# Substitutions in a nanobody designed against ribosomal protein uL29

The target was large ribosomal subunit protein uL29, with the sequence: MDIADIESRSSQELHEILVNLRKEFVNLVFQKKLAQCNNISRFSLIRKSIARILTTLNKRRREEKNA

The starting binder was a nanobody (VHH), with the sequence: QVQLVESGGGLVQAGGSLRLSCAASGYTLLILSLGWYRQAPGKERELVAGIRSVRGSTYYADSVKGRFTISRDNAKNTVYLQMNSLKPEDTAVYYCAARTITQRRPGYWGQGTQVTVSS

Computed backbone of the complex, before any changes:
């Protein structure tokens, strides 16, 4: 996801997406452990998307405290 | 987890119009973009038009720009391709495809709908 995709979603939607991304991350780790995972780009894409979502959620939390 | 169903294909005379529909179901929150691809006999599948799920920005191949319009109905999770001024070279199987947040290329495809343009 890019930042525009993230900013257009509610915090509740972002939390729901996080749950799904974490599930997919675990599944890819399991596949890699079984020597079945050959999609390194999906691994990187999931990690980056999680980080961007968490950054945005933390930013929104700080803005709520300052409001 | 995402299902795509195309409809609206058929036979039409050159210069005519058709409107294709692609209904998305399942876990659609993960969809970043929806697109229409086409494949004519003996040719490779090509991207025709696309739309981003949330921001709504659109893309068109040069061969269809000005003639085709992609749009969506968020309430129905449905994407439309309005095809005007159809030409015999537009004859192909048209596929709806979805790219999700975990994919760099479309990972979900419909079964396709035939569009035939006669002269």
């Amino acid at each position: 996801m890019d930042i525009a995709d993230i900013e257009s979603r509610s915090s509740q939607e972002l939390h729901e997406i996080l749950v799904n991304l974490r599930k997919e991350f675990v599944n890819l780790v399991f596949q890699k452990k079984l020597a079945q995972c050959n999609n390194i780009s999906r691994f990187s894409l999931i990690r980056k998307s999680i980080a961007r979502i968490l950054t945005t959620l933390n930013k929104r939390r700080r803005e709520e405290k300052n409001a | 987890q995402v299902q795509l169903v195309e409809s609206g294909g058929g036979l039409v005379q050159a210069g005519g119009s058709l409107r294709l529909s692609c209904a998305a179901s399942g876990y659609t929150l993960l969809i970043l973009s929806l697109g229409w691809y086409r494949q004519a006999p003996g040719k490779e599948r090509e991207l025709v038009a696309g739309i981003r799920s949330v921001r709504g920005s659109t893309y068109y191949a040069d061969s269809v720009k000005g003639r085709f319009t992609i749009s969506r109905d968020n309430a129905k999770n449905t994407v439309y391709l309005q095809m005007n001024s159809l030409k015999p070279e537009d004859t192909a199987v048209y596929y709806c495809a979805a790219r999700t947040i975990t994919q760099r290329r479309p990972g979900y495809w419909g079964q396709g709908t035939q569009v035939t343009v006669s002269s």

The site on the target was mostly helical. It combined acidic residues (Asp5, Glu13, Glu16, Glu24), basic ones (Arg9, Arg42), nonpolar ones (Met1, Ala4, Ile17, Leu21, Leu45, Ile46) and neutral polar ones (Ser8, Asn20, Ser41, Ser49). Residues were numbered sequentially along each chain, without an antibody numbering scheme.

All structures and binding changes described here were computational predictions, not experimental observations. Each trial was built on, and compared with, the best design so far, called the reference. The first reference was the starting nanobody, which could not be placed on the target with confidence.

## 1. Ile101Lys, Gln103Tyr and Arg104Asn

Together, Ile101Lys, Gln103Tyr and Arg104Asn, in the third complementarity-determining region (CDR3), came out behind in the prediction. Neither design had a reliable position on the target, so contacts could not explain the difference.

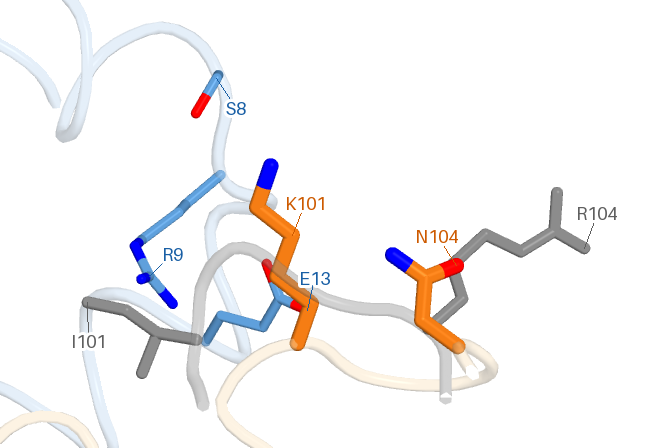
Ile101Lys and Arg104Asn near target Ser8, Arg9 and Glu13, with the old binder laid onto the new pose (old side chains gray, new ones orange, target residues blue). Dashes in these pictures mark polar contacts in a single prediction; a bond that most other predictions lack is treated as absent in the text.

## 2. Thr102Ser

Thr102Ser in CDR3 was expected to enhance affinity and became part of the reference. The nanobody now took a defined position, with Ser102 hydrogen-bonding to target Glu24 and resting against target Ile46. Serine kept threonine's hydroxyl without its methyl group, which may have eased the fit between these neighbours.

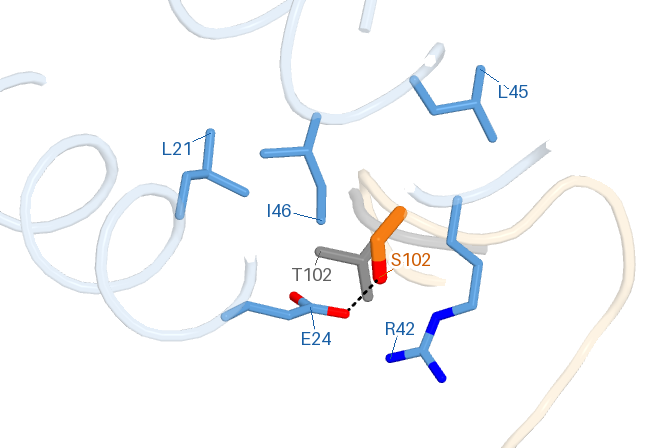
Thr102Ser among target Leu21, Glu24, Arg42, Leu45 and Ile46.

## 3. Arg52Tyr

With Arg52Tyr in CDR2, the modelled interaction got weaker. Arg52 had formed a salt bridge with target Asp5, whereas the variant could not be placed reliably. Losing the positive charge, or introducing a rigid ring, may have been responsible.

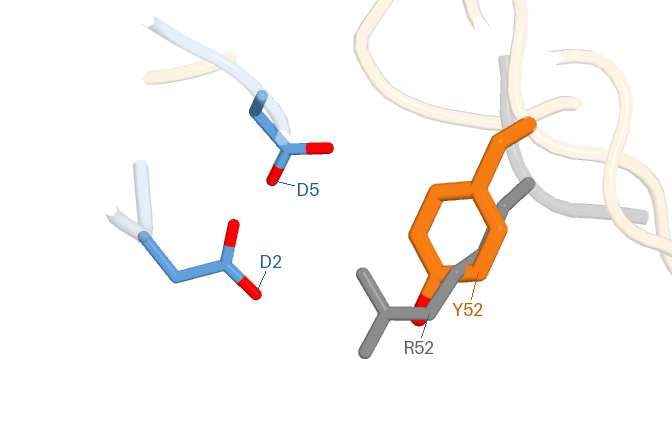
Arg52Tyr beside target Asp2 and Asp5.

## 4. Tyr27Ser

Tyr27Ser in CDR1 was predicted to be advantageous and was carried forward. Tyr27 had lain against target Asn20. Ser27 made no lasting contact, but binder Leu30 gained one with target Ile17. Removing the ring perhaps let the loop settle so that these two nonpolar side chains met.

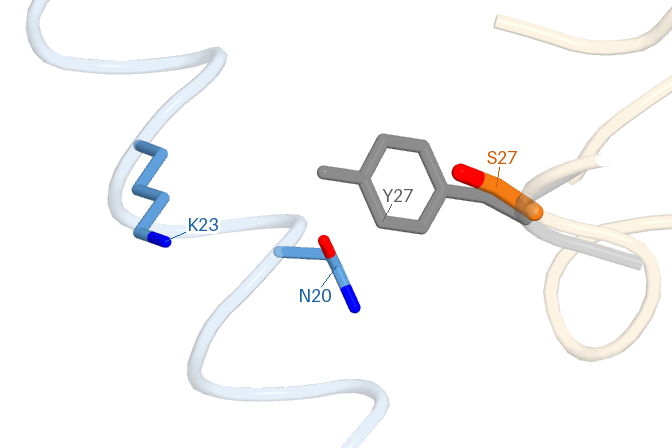
Tyr27Ser near target Asn20 and Lys23.

## 5. Ser57Arg

Ser57Arg in CDR2 was predicted to be tolerated, with essentially no change, and was not retained. Neither side chain engaged the target consistently, which suggested that the added charge had no partner within reach.

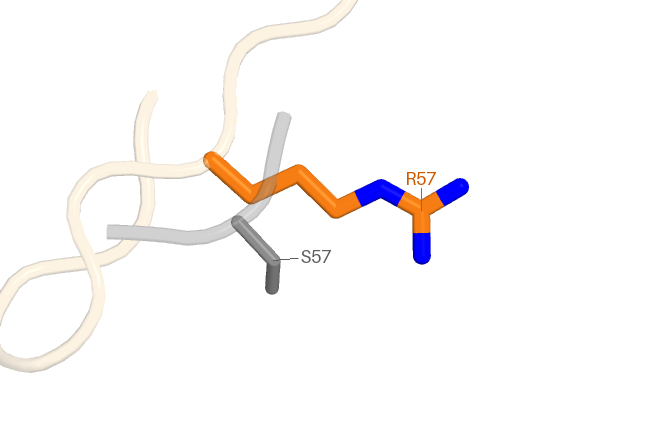
Ser57Arg, with no target residue close enough to be drawn.

## 6. Leu29Arg, Val54Ser and Ser102Thr

Combining Leu29Arg, Val54Ser and Ser102Thr, one in each CDR, was expected to reduce affinity greatly. Leu29 had packed against target Glu13, Glu16 and Ile17, with a backbone hydrogen bond to Arg9. Val54 had only grazed target Ser8 and Arg9, while Ser102 had engaged target Glu24 and Ile46. The variant lacked a dependable placement, and this trial alone could not apportion the loss.

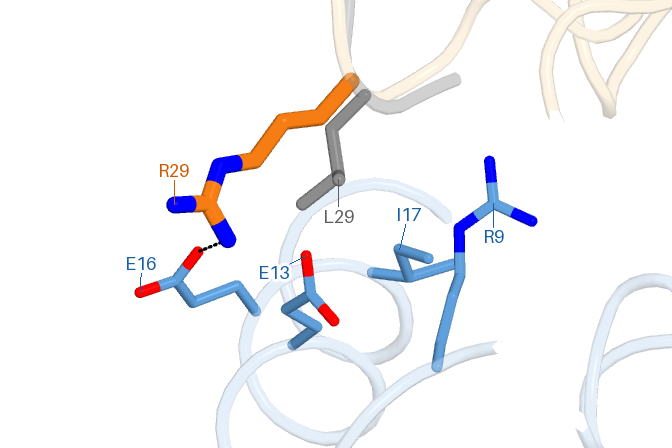
Leu29Arg with target Arg9, Glu13, Glu16 and Ile17.

## 7. Ile101Ser

The CDR3 variant Ile101Ser was predicted to bind far more weakly. Ile101 had nestled against target Met1 and Leu21, and with serine no convincing complex emerged. A small polar side chain probably could not cover this hydrophobic patch.

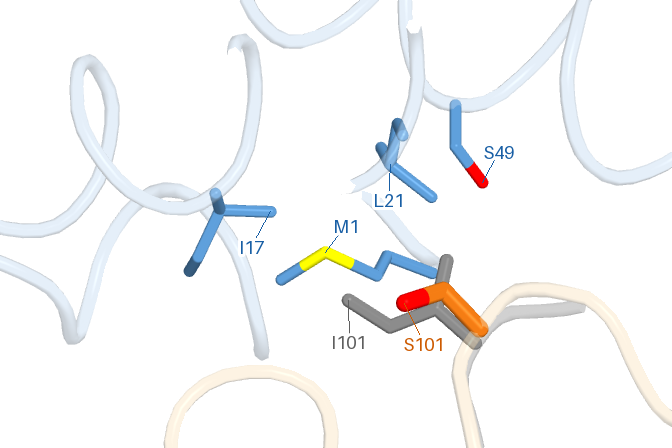
Ile101Ser among target Met1, Ile17, Leu21 and Ser49.

## 8. Ser102Glu

Ser102Glu was predicted to be severely damaging. The hydroxyl that had bonded to target Glu24 gave way to a longer, acidic side chain, and the nanobody's position became uncertain. Repulsion from Glu24 and crowding near target Ile46 were both plausible causes.

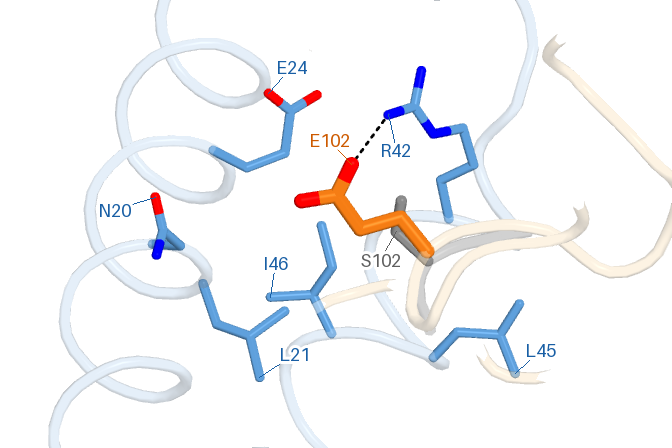
Ser102Glu with target Asn20, Leu21, Glu24, Arg42, Leu45 and Ile46.

## 9. Leu29Arg

On its own, Leu29Arg came out behind in the prediction. Arg29 formed salt bridges with target Glu13 and Glu16 and still packed against Glu16, while binder Val54 gained firmer contact with target Ser8 and Arg9. However, leucine's packing against target Glu13 and Ile17 and its backbone hydrogen bond to Arg9 disappeared. The new charge pairs apparently did not compensate, perhaps because water competes for charged groups at a protein surface.

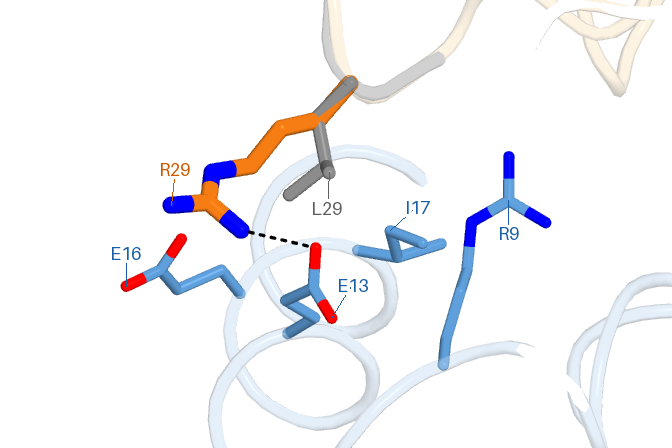
Leu29Arg beside target Arg9, Glu13, Glu16 and Ile17.

## 10. Ser102Thr

The single reversion Ser102Thr made the modelled interaction much weaker. Thr102 touched target Glu24 and Ile46 and made a backbone hydrogen bond to target Arg42, but the hydrogen bond to Glu24 was gone. The extra methyl may have turned the hydroxyl away. This substitution could by itself have accounted for much of the loss in trial 6.

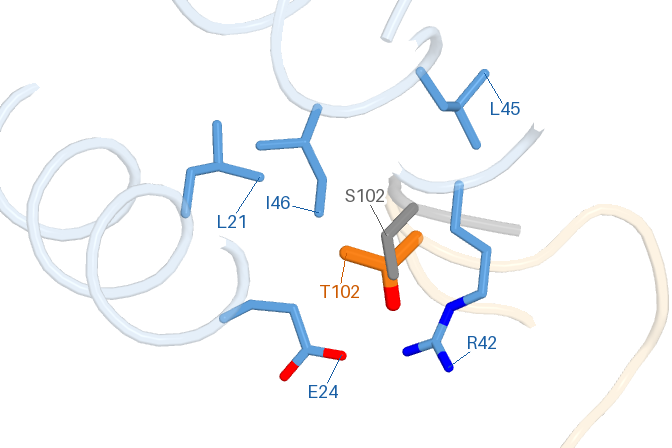
Ser102Thr among target Leu21, Glu24, Arg42, Leu45 and Ile46.

## 11. Val54Ile, Ile101Leu and Arg104His

The variant carrying Val54Ile, Ile101Leu and Arg104His came out far behind in the prediction. It had no trustworthy placement, whereas in the reference Val54 had skimmed target Ser8 and Arg9, Ile101 had met target Met1 and Leu21, and Arg104 had packed against and hydrogen-bonded to target Ser41. Altered nonpolar shapes or histidine's shorter reach might have mattered, but their effects were not separated.

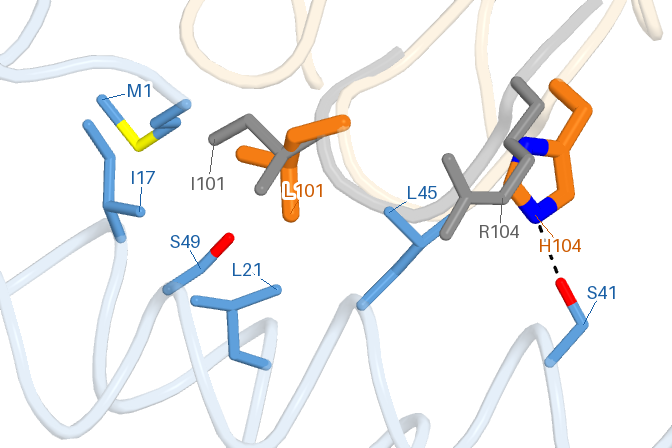
Ile101Leu and Arg104His with target Met1, Ile17, Leu21, Ser41, Leu45 and Ser49.

## 12. Leu29Trp, Ile31Glu and Val54Asp

Leu29Trp, Ile31Glu and Val54Asp were jointly expected to reduce affinity sharply. Leu29 had fitted against target Glu13, Glu16 and Ile17, while Ile31 and Val54 had both brushed target Arg9. No clear binding position remained. The bulky indole, or two added acids near an acid-rich surface, could have contributed.

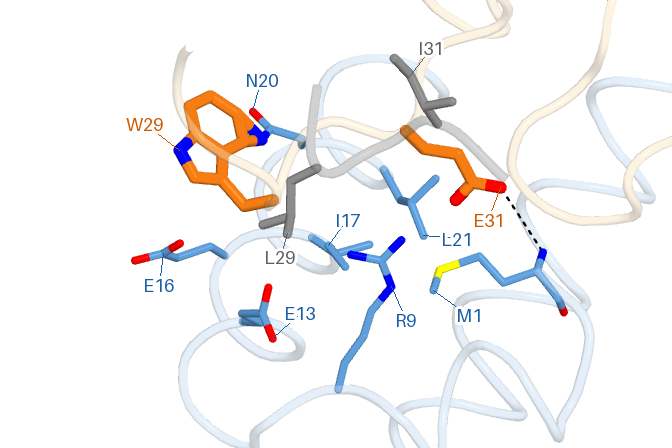
Leu29Trp and Ile31Glu near target residues including Arg9, Glu13, Glu16 and Ile17.

## 13. Ile101Tyr

Ile101Tyr was predicted to be highly damaging. An aromatic ring replaced the side chain lying against target Met1 and Leu21, and the complex was no longer well defined. Alongside the serine result, this suggested that the patch needed nonpolar character in a particular size and shape.

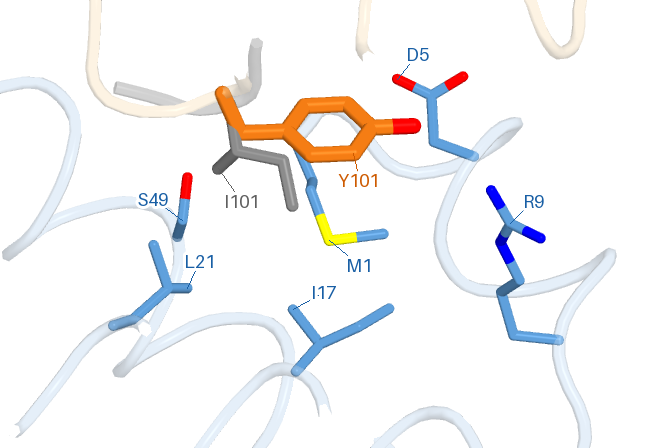
Ile101Tyr with target Met1, Asp5, Arg9, Ile17, Leu21 and Ser49.

## 14. Ser33Glu, Val54Ala and Arg55Asp

With Ser33Glu in CDR1 and Val54Ala and Arg55Asp in CDR2, the nanobody was predicted to bind more tightly and became the reference. Ala54 packed against target Ala4 and Asp5, replacing valine's glancing contact with Ser8 and Arg9. Arg55 had formed salt bridges with target Asp2 and Asp5 and touched Ala4, but Asp55 had no stable partner, nor did position 33 before or after. A closer approach by the smaller alanine may have outweighed the lost salt bridges, although no single substitution could be credited.

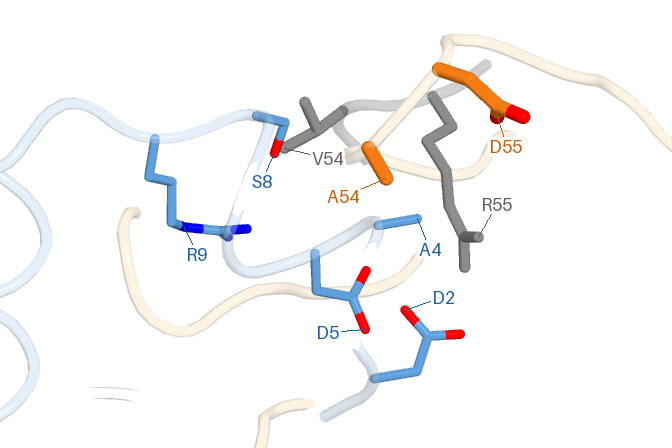
Val54Ala and Arg55Asp beside target Asp2, Ala4, Asp5, Ser8 and Arg9.

## 15. Leu30Ile, Leu32Ile and Ser102Leu

After Leu30Ile, Leu32Ile and Ser102Leu, the modelled interaction got far weaker. In CDR1, Leu30 had rested on target Ile17 and Asn20, and Leu32 on target Asp5, but the variant's contacts could not be assigned. Leucine at 102 offered no hydroxyl to target Glu24, a likely cost, though the altered branching in CDR1 may also have mattered.

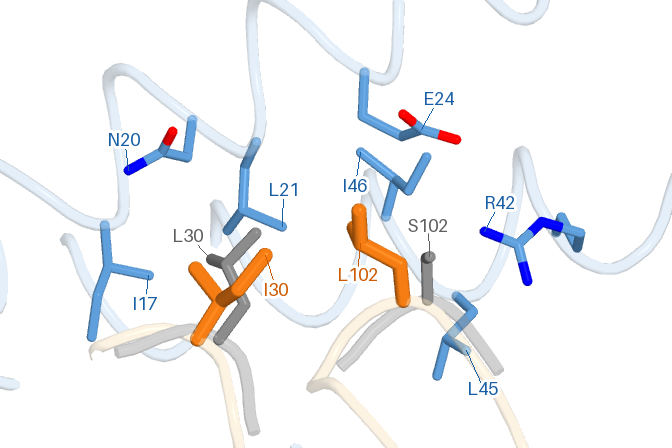
Ser102Leu and Leu30Ile near target residues including Ile17, Asn20, Glu24 and Ile46.

## 16. Leu29Asp, Leu32Ile and Ala54Gly

The combination of Leu29Asp, Leu32Ile and Ala54Gly was predicted to bind much more weakly, and its placement was unresolved. Asp29 might have been repelled by target Glu13 and Glu16, where leucine had packed. The other substitutions reshaped the side chain touching target Asp5 and removed the methyl beside target Ala4 and Asp5, so the cause remained ambiguous.

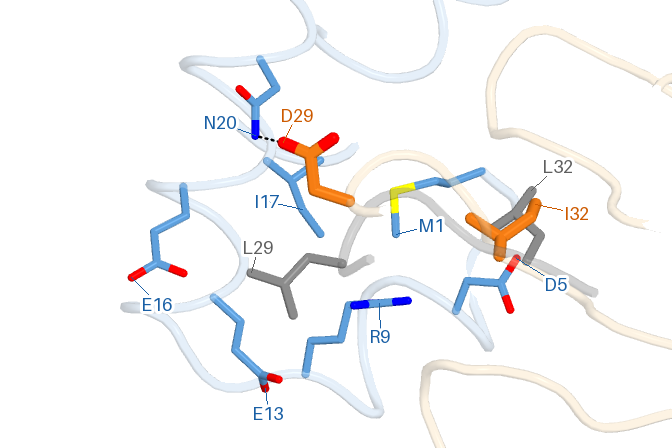
Leu29Asp and Leu32Ile near target residues including Asp5, Arg9, Glu13, Glu16 and Ile17.

## 17. Ala54Val, Ser102Thr and Arg104Leu

Ala54Val, Ser102Thr and Arg104Leu together came out far behind in the prediction, with no reliable complex. Valine added bulk beside target Ala4 and Asp5, and leucine's side chain could not hydrogen-bond to target Ser41. Threonine at 102 had already cost the bond to target Glu24 in trial 10 and probably contributed again.

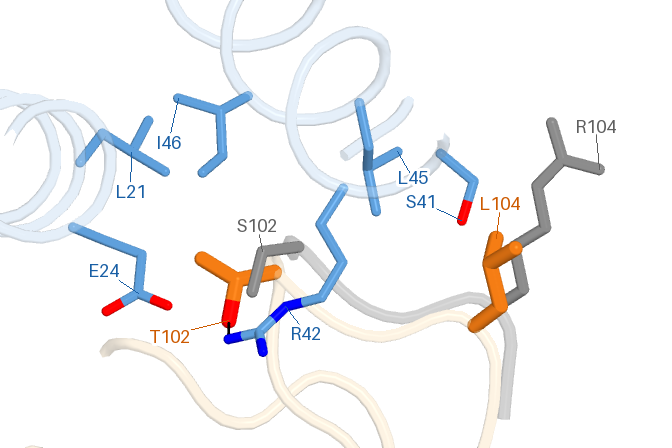
Ser102Thr and Arg104Leu with target Leu21, Glu24, Ser41, Arg42, Leu45 and Ile46.

## 18. Leu30Tyr, Leu32Ile and Ser102Gly

Introducing Leu30Tyr, Leu32Ile and Ser102Gly was expected to reduce affinity greatly, and left the binding position in doubt. The leucines lying against target Ile17, Asn20 and Asp5 were replaced, while glycine removed the hydroxyl facing target Glu24 and may have loosened CDR3. Any of these changes could have been responsible.

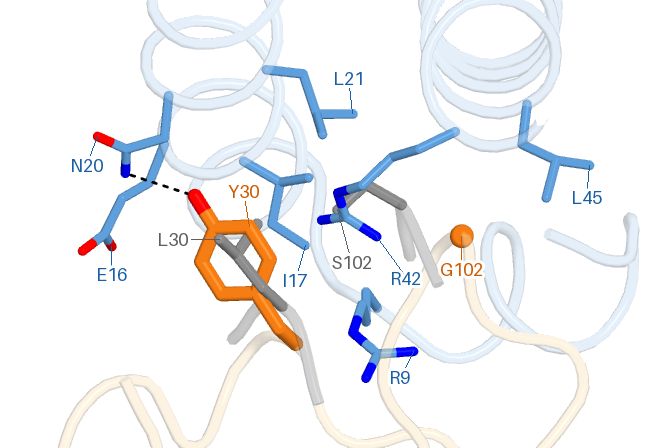
Leu30Tyr and Ser102Gly near target residues including Ile17, Asn20, Leu21, Arg42 and Leu45.

## 19. Leu32Trp

Leu32Trp in CDR1 was predicted to be very damaging. Leu32 had packed against target Asp5, whereas the tryptophan variant could not be positioned with confidence. There was probably too little room for the larger side chain.

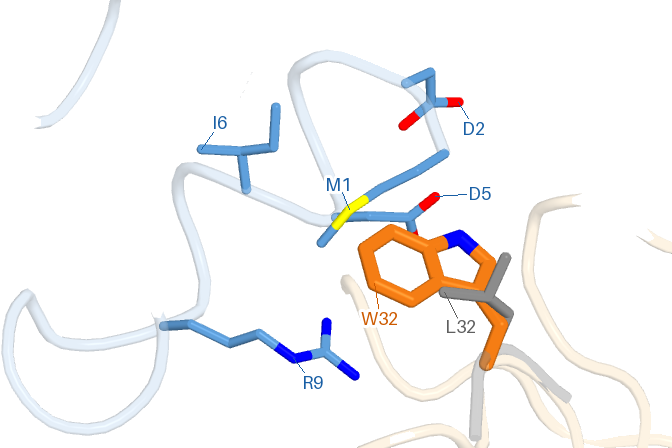
Leu32Trp with target Met1, Asp2, Asp5, Ile6 and Arg9, the variant laid onto the earlier design's pose.

## The final design and the target's preferences

The best design was the one from trial 14: QVQLVESGGGLVQAGGSLRLSCAASGSTLLILELGWYRQAPGKERELVAGIRSADGSTYYADSVKGRFTISRDNAKNTVYLQMNSLKPEDTAVYYCAARTISQRRPGYWGQGTQVTVSS

It carried Tyr27Ser, Ser33Glu, Val54Ala, Arg55Asp and Thr102Ser. It came out far ahead of the starting nanobody in the prediction, and its interface was modelled with moderate confidence.

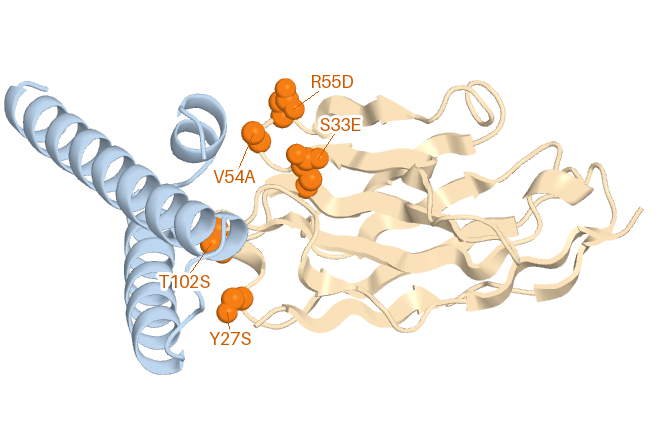
The final complex, with the target pale blue, the binder pale orange and the side chains that differ from the start as orange spheres.

In CDR3, the predictions favored isoleucine at 101 against target Met1 and Leu21, and serine at 102, whose small side chain bonded to target Glu24 beside Ile46. Serine or tyrosine at 101, and glutamate or even threonine at 102, were each strongly disfavored. Binder Arg104 added a hydrogen bond to target Ser41, but was never varied alone.

In CDR1, they favored leucines at 29, 30 and 32, which covered target Glu13, Glu16, Ile17, Asn20 and Asp5, while binder Leu29 and Ile31 made backbone hydrogen bonds to target Arg9. Serine was preferred to tyrosine at 27. In CDR2, a small alanine at 54 sat against target Ala4 and Asp5, although positions 30 and 54 were varied only in combinations.

Overall, the predictions favored close aliphatic packing with a few well-placed hydrogen bonds. They argued against aromatic replacements at 32, 52 and 101, and against trading the packing of Leu29 for salt bridges, however inviting the target's acidic surface appeared.